# Reading the interface between a minibinder and a CobW C-terminal domain

A lysine sits on one strand of the target, a CobW C-terminal domain-containing protein from Hyphomicrobiales, in a site that also includes arginines, serines and hydrophobic side chains. Facing it is a helical minibinder of 67 residues.

Target sequence: MFVALTHFLEEAHDHEHDDHLTSFSLVERDPLDPEKFFPWLQMIIHAFGLDILRLKGIISFSGDDDRFVVQGVHMLLEGDHQRRWKDAEERVTRLVFIGRDLPKDVITDGFLKCRALSQASE

Starting binder: MTLVEKLREFIAEDAEDDEVAMFLFIAFVHEEGLTRDQVYEVHAKVIPPESPFSALALRLALSFLDQ

Here is the predicted structure of the unmutated complex.
Amino acid sequence: MFVALTHFLEEAHDHEHDDHLTSFSLVERDPLDPEKFFPWLQMIIHAFGLDILRLKGIISFSGDDDRFVVQGVHMLLEGDHQRRWKDAEERVTRLVFIGRDLPKDVITDGFLKCRALSQASE
Amino acid sequence: MTLVEKLREFIAEDAEDDEVAMFLFIAFVHEEGLTRDQVYEVHAKVIPPESPFSALALRLALSFLDQ
Repeated sequence: MFVALTHFLEEAHDHEHDDHLTSFSLVERDPLDPEKFFPWLQMIIHAFGLDILRLKGIISFSGDDDRFVVQGVHMLLEGDHQRRWKDAEERVTRLVFIGRDLPKDVITDGFLKCRALSQASE
Repeated sequence: MTLVEKLREFIAEDAEDDEVAMFLFIAFVHEEGLTRDQVYEVHAKVIPPESPFSALALRLALSFLDQ
């Protein structure tokens, strides 16, 4: 029934009242570490899921030649490998949030710490 | 490559998932720094008009350009 819940939220949004709804995107060209990314993303969903209505992203994981797709609706998070990165395509992580009063600073700081290269302490 | 071709490649296997296509469209607009005319063009050519997210995708992309 998660599909039915997602559809309901979309219909309520179409009820005309989206004037406080915004989007925010994160872009990172450095590969991410899945051991850092997934716990961080689950923590963000747990802490801010009521304000983050939807998220979706395509993640470039270190050591992974496939695009990894994530999506979330409130507290529900799913992810799976999609297709191989094309040779001419730059591998770029893109994560888009749709919500209200998005805690952009917290999200951005935590996201940057997920990079596989040690710019943030483990 | 044209912007339309870049966006289609970016969406690729997710093209039939209307919500994912909306999210990727928004990300593409942000990254490429599209003009409003370019947003209208790529939206019309890549985002199916029958998608329940078509109008929302366009609105969010244009709203972001105004920031």

All structures and outcomes here are model predictions, untested by experiment. Each variant is compared with the parent sequence, meaning the best design up to that point.

## 1. E13D

E13D, in binder helix 1, is predicted to leave binding about the same. The glutamate only grazes target R83, whereas the shorter aspartate rests against it and forms salt bridges with target R83 and K86. These bring no clear benefit, perhaps because exposed charges are already well satisfied by water. E13 stays.

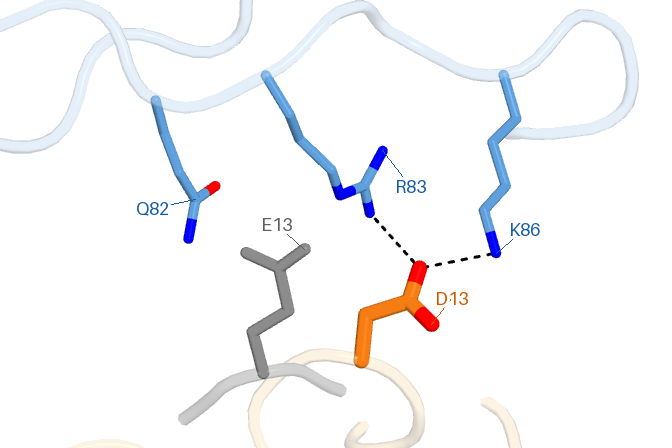
Binder edit E13D, with the old side chain in gray, the new one in orange, and target Q82, R83 and K86 in blue. Only one of the repeated predictions is pictured each time, with dashes for its possible hydrogen bonds; only those that persist from model to model count as bonds in the text.

## 2. I26F

In helix 2, I26F is predicted to weaken binding and is dropped. The isoleucine lightly touches target S23 and V96. The variant cannot be placed reliably on the target, so crowding by the larger ring is only a possible explanation.

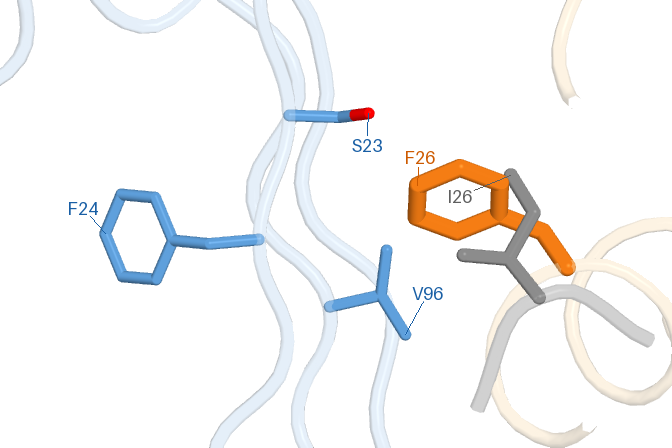
Binder edit I26F beside target S23, F24 and V96.

## 3. E19Q

Weaker binding is predicted for E19Q in helix 2. The parent's glutamate forms salt bridges with target R54 and K56, and glutamine has a similar shape without the charge. Losing that attraction is a plausible cause, though the variant's bound arrangement is too uncertain to inspect. E19 remains.

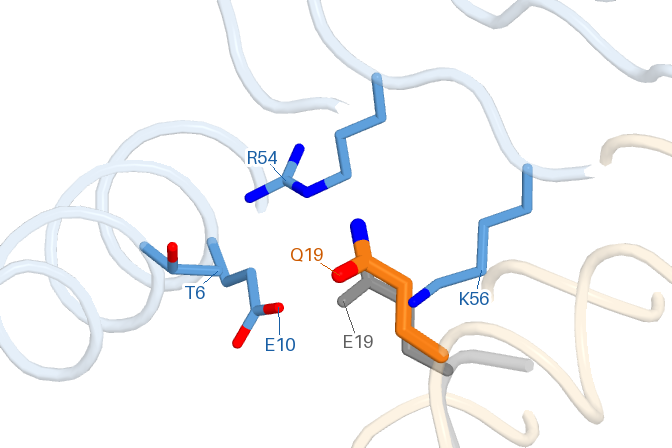
E19Q laid onto the parent's pose, with target T6, E10, R54 and K56.

## 4. V20D

The helix 2 edit V20D is predicted to strengthen binding. A valine that hardly reaches target K56 becomes an aspartate that pairs with its charge, which probably suits this basic patch better.

The binder also shifts: its D14 gains a salt bridge to target R83, while its E19 loses the one to K56. The benefit may therefore reflect more than one new pair. D20 joins the parent sequence.

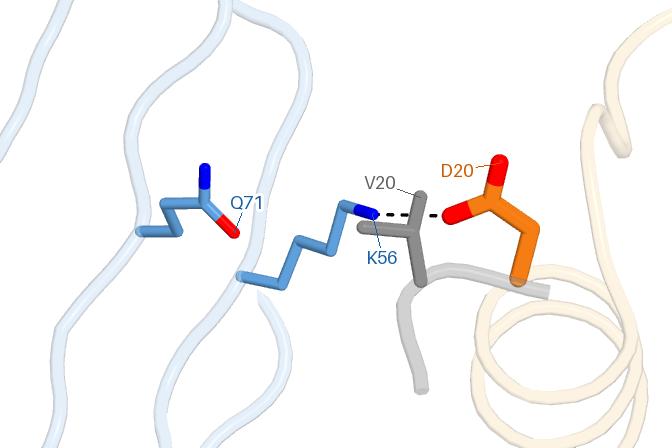
Binder edit V20D with target K56 and Q71.

## 5. M22Y

M22Y, also in helix 2, is predicted to weaken binding. Methionine lies against target F8, but tyrosine gives up that contact and merely brushes target R54. The rigid ring may fit poorly where a flexible chain can adapt. Binder E13 also loses a salt bridge to target K86, and the edit is set aside.

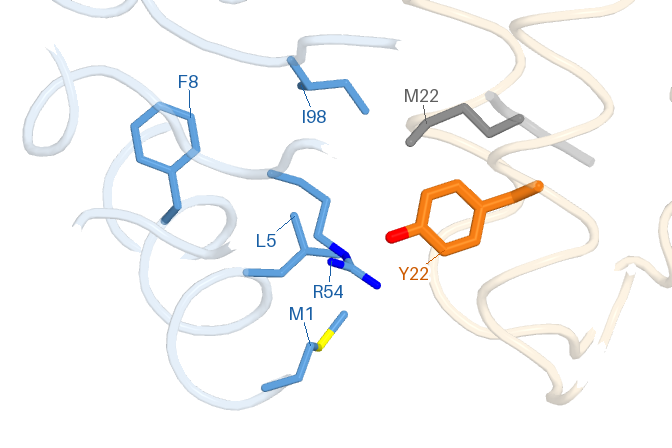
Binder edit M22Y among target L5, F8, R54 and I98.

## 6. L60Y and S63I

Together, L60Y and S63I in helix 4 weaken predicted binding. Leucine nestles against target L21, S23 and I98; tyrosine retains only the I98 packing and a backbone hydrogen bond to S23. At binder position 63, a hydrogen bond to the backbone of target L21 gives way to packing against L21 and T22. Either edit could be responsible, and neither is kept.

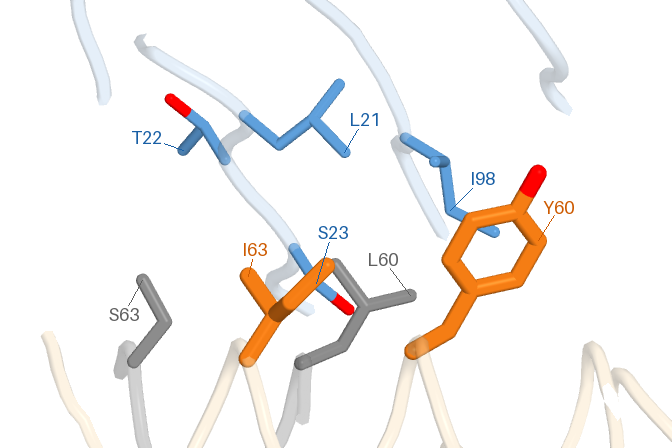
Binder edits L60Y and S63I with target L21, T22, S23 and I98.

## 7. F10R and E19D

Combining F10R in helix 1 with E19D in helix 2 is predicted to strengthen binding. Binder E19 touches target L5 and pairs with R54, whereas D19 pairs with both R54 and K56. Binder R10 lies against target R94 as phenylalanine did, although it brings like charges close.

Elsewhere, binder E13 and E31 gain salt bridges to target R83 and R29, respectively. Better overall charge pairing may explain the result, but neither edit can be credited alone. Both are carried forward.

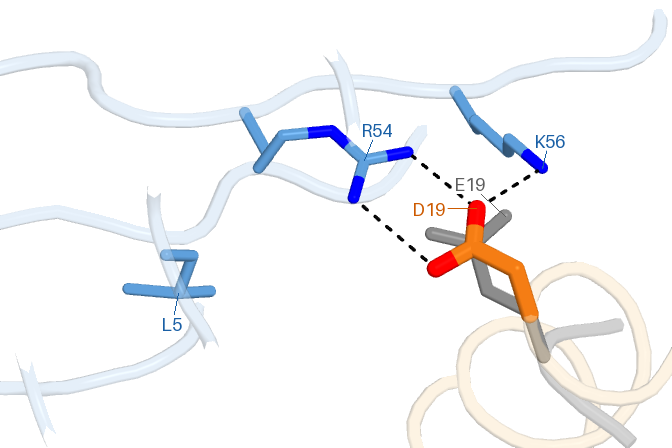
Binder edit E19D beside target L5, R54 and K56.

## 8. F64Q

F64Q, in helix 4, is predicted to strengthen binding greatly. Phenylalanine only skims target S23. Glutamine settles against that serine and hydrogen-bonds to both the backbone and side chain of target S25. An amide can donate and accept hydrogen bonds, which likely suits this polar stretch of strand better than a nonpolar ring.

Binder S63 also gains a hydrogen bond to the backbone of target S23, while binder H30 loses its bond to S25. The parent sequence now includes Q64.

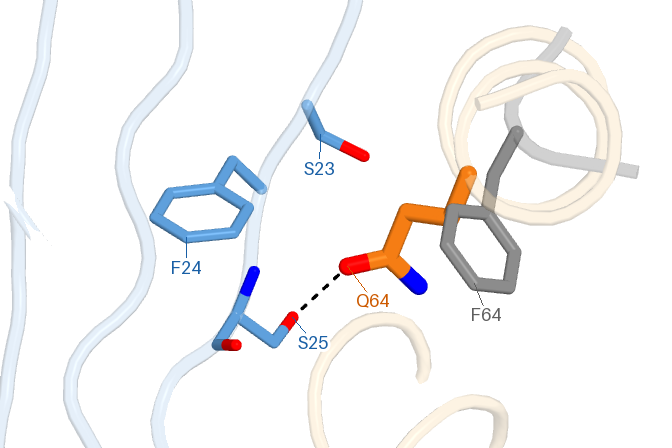
Binder edit F64Q alongside target S23, F24 and S25.

## 9. F53Y

Predicted binding hardly changes with F53Y in helix 4. Phenylalanine touches target T6, while tyrosine finds no consistent partner, suggesting that this contact contributes little. The parent keeps F53.

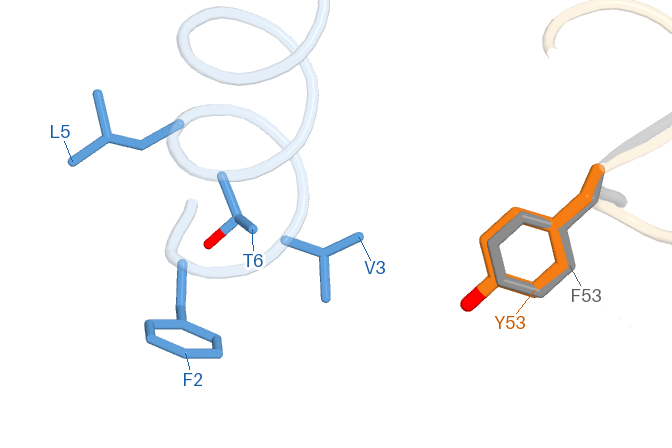
Binder edit F53Y with target F2, V3, L5 and T6.

## 10. D14H and F23I

D14H in helix 1, paired with F23I in helix 2, is predicted to weaken binding sharply. Histidine hydrogen-bonds to target E89 and, through its backbone, to R67, but forfeits the aspartate's salt bridges with target R67 and R83. Binder F23 spans target R54, L55, K56, V96 and I98, of which isoleucine reaches only K56 and V96. Both losses could matter, and both edits are discarded.

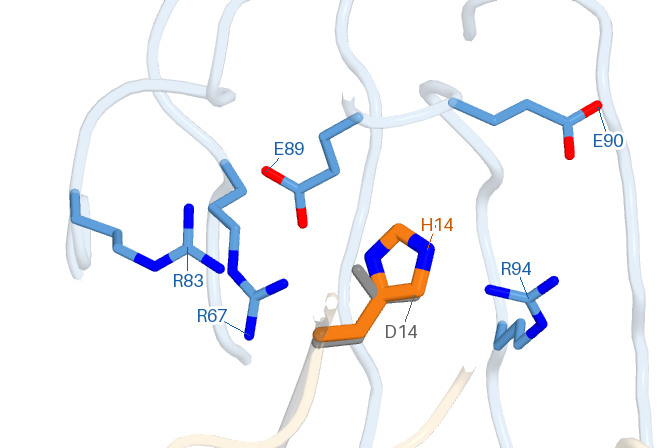
D14H with the old binder laid onto the new pose, near target R67, R83, E89 and R94.

## 11. F23E

On its own, F23E is predicted to weaken binding severely. Glutamate forms a salt bridge with target R54 and still touches K56, but abandons target L55, V96 and I98. Binder D19 also loses its bridge to K56. A complementary charge apparently cannot replace the ring's broad nonpolar contact, so F23 stays.

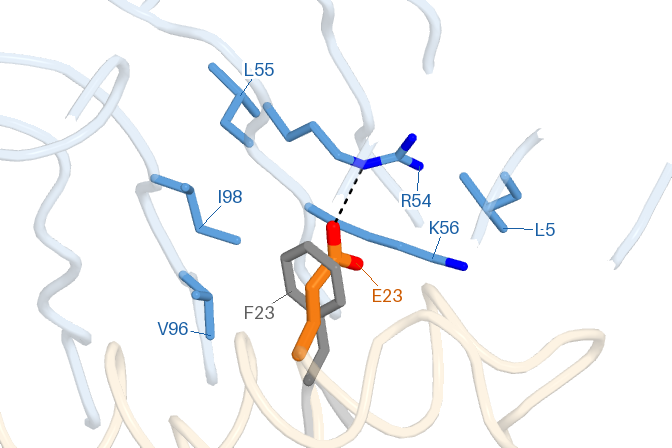
Binder edit F23E among target R54, L55, K56, V96 and I98.

## 12. H30Y

With H30Y in helix 2, binding is predicted to stay roughly level. Both rings rest on target S25 and V27, so tyrosine seems to do the same job as histidine. The parent sequence is unchanged.

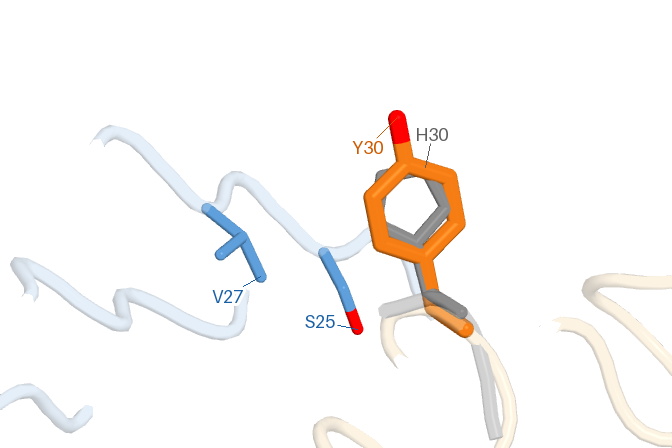
Binder edit H30Y next to target S25 and V27.

## 13. I26H and A27I

The neighbouring helix 2 edits I26H and A27I are predicted to weaken binding. Histidine keeps the old isoleucine's contacts with target S23 and V96, adds F24, and hydrogen-bonds to S23 and S25. Binder I27 presses on target R94 and V96, which alanine scarcely reaches.

However, binder F23 loses target L55, binder L60 loses target T22, and binder E31 loses its bridge to target R29. Added bulk may disturb the surrounding fit, though the two edits cannot be separated here. Neither is retained.

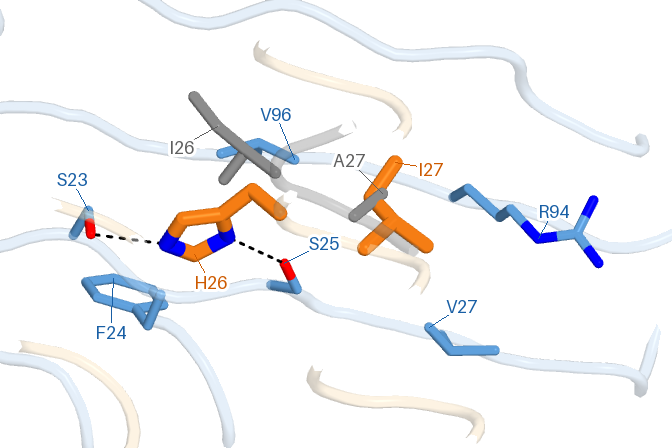
Binder edits I26H and A27I with target S23, F24, S25, R94 and V96.

## 14. D19E

Restoring glutamate through D19E has little predicted effect on binding. The longer side chain keeps the salt bridge to target R54 but loses the one to K56, while binder F53 and L56 regain contact with target L9 and A12. Either acid appears adequate in this background, a further reason not to credit variant 7 to E19D alone. D19 stays.

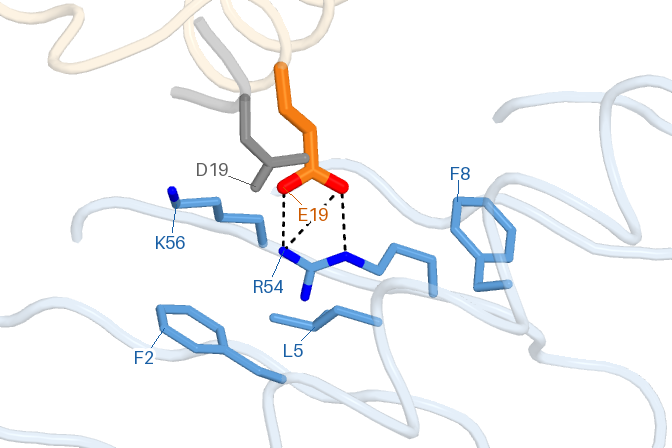
Binder edit D19E near target L5, F8, R54 and K56.

## 15. F23L

Much weaker binding is predicted for F23L. Leucine keeps contact with target R54, V96 and I98 but misses L55 and K56. Binder D14 and D19 also lose their bridges to target R83 and K56, respectively. Hydrophobicity alone seems insufficient without the breadth of the flat ring, and the edit is rejected.

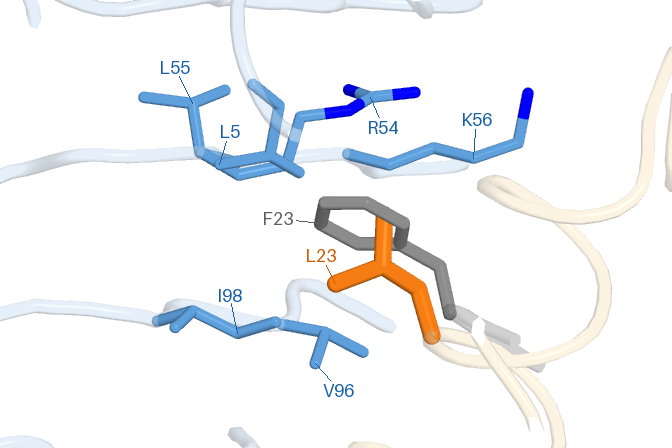
Binder edit F23L amid target R54, L55, K56, V96 and I98.

## 16. A27P

A27P, within helix 2, is predicted to weaken binding and is not adopted. Proline meets target R94 and V96 more fully than alanine does, but binder F23 loses target L55 and binder Q64 loses its packing against target S23. Proline lacks the backbone NH that supports a helix and may distort this one. The position may also simply favor a small residue, which would fit variant 13.

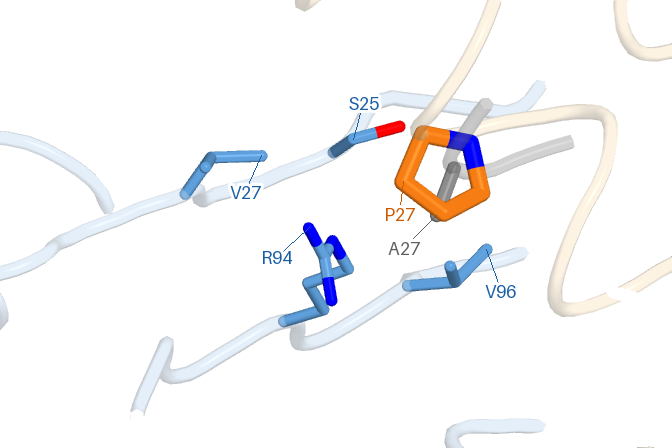
Binder edit A27P facing target S25, V27, R94 and V96.

## The resulting design

The best design overall is variant 8, which carries F10R, E19D, V20D and F64Q and is predicted to bind far more strongly than the start.

Final binder: MTLVEKLRERIAEDAEDDDDAMFLFIAFVHEEGLTRDQVYEVHAKVIPPESPFSALALRLALSQLDQ

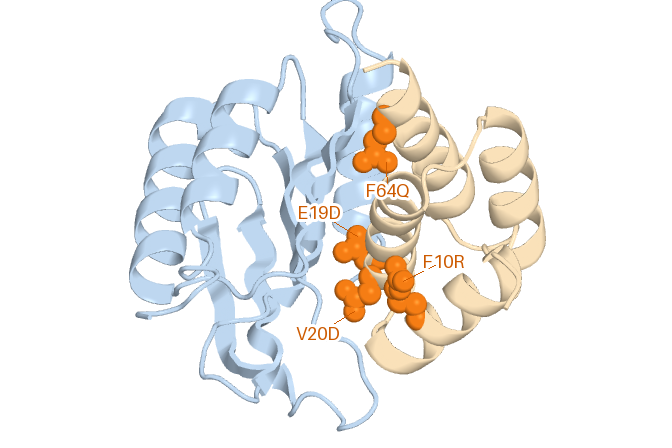
The final complex, with the target in pale blue, the binder in pale orange, and side chains that differ from the start as orange spheres.

## What this target wants from a binder

The predictions favor phenylalanine at binder position 23, spread across target R54, L55, K56, V96 and I98. Beside it, they favor acids facing target R54 and K56: aspartate or glutamate at binder position 19, and aspartate at 20. Along target S23 to S25, they prefer a hydrogen-bonding glutamine at binder position 64.

Binder D14, L60 and S63 supply salt bridges, packing and hydrogen bonds that look worth preserving, although each is changed only in a paired edit. Binder positions 13, 30 and 53 tolerate the substitutions tried.

The predictions argue against smaller or charged replacements for binder F23, neutralizing position 19, large rings at 22 or 26, and proline or possibly other added bulk at 27, even where such edits create new local contacts.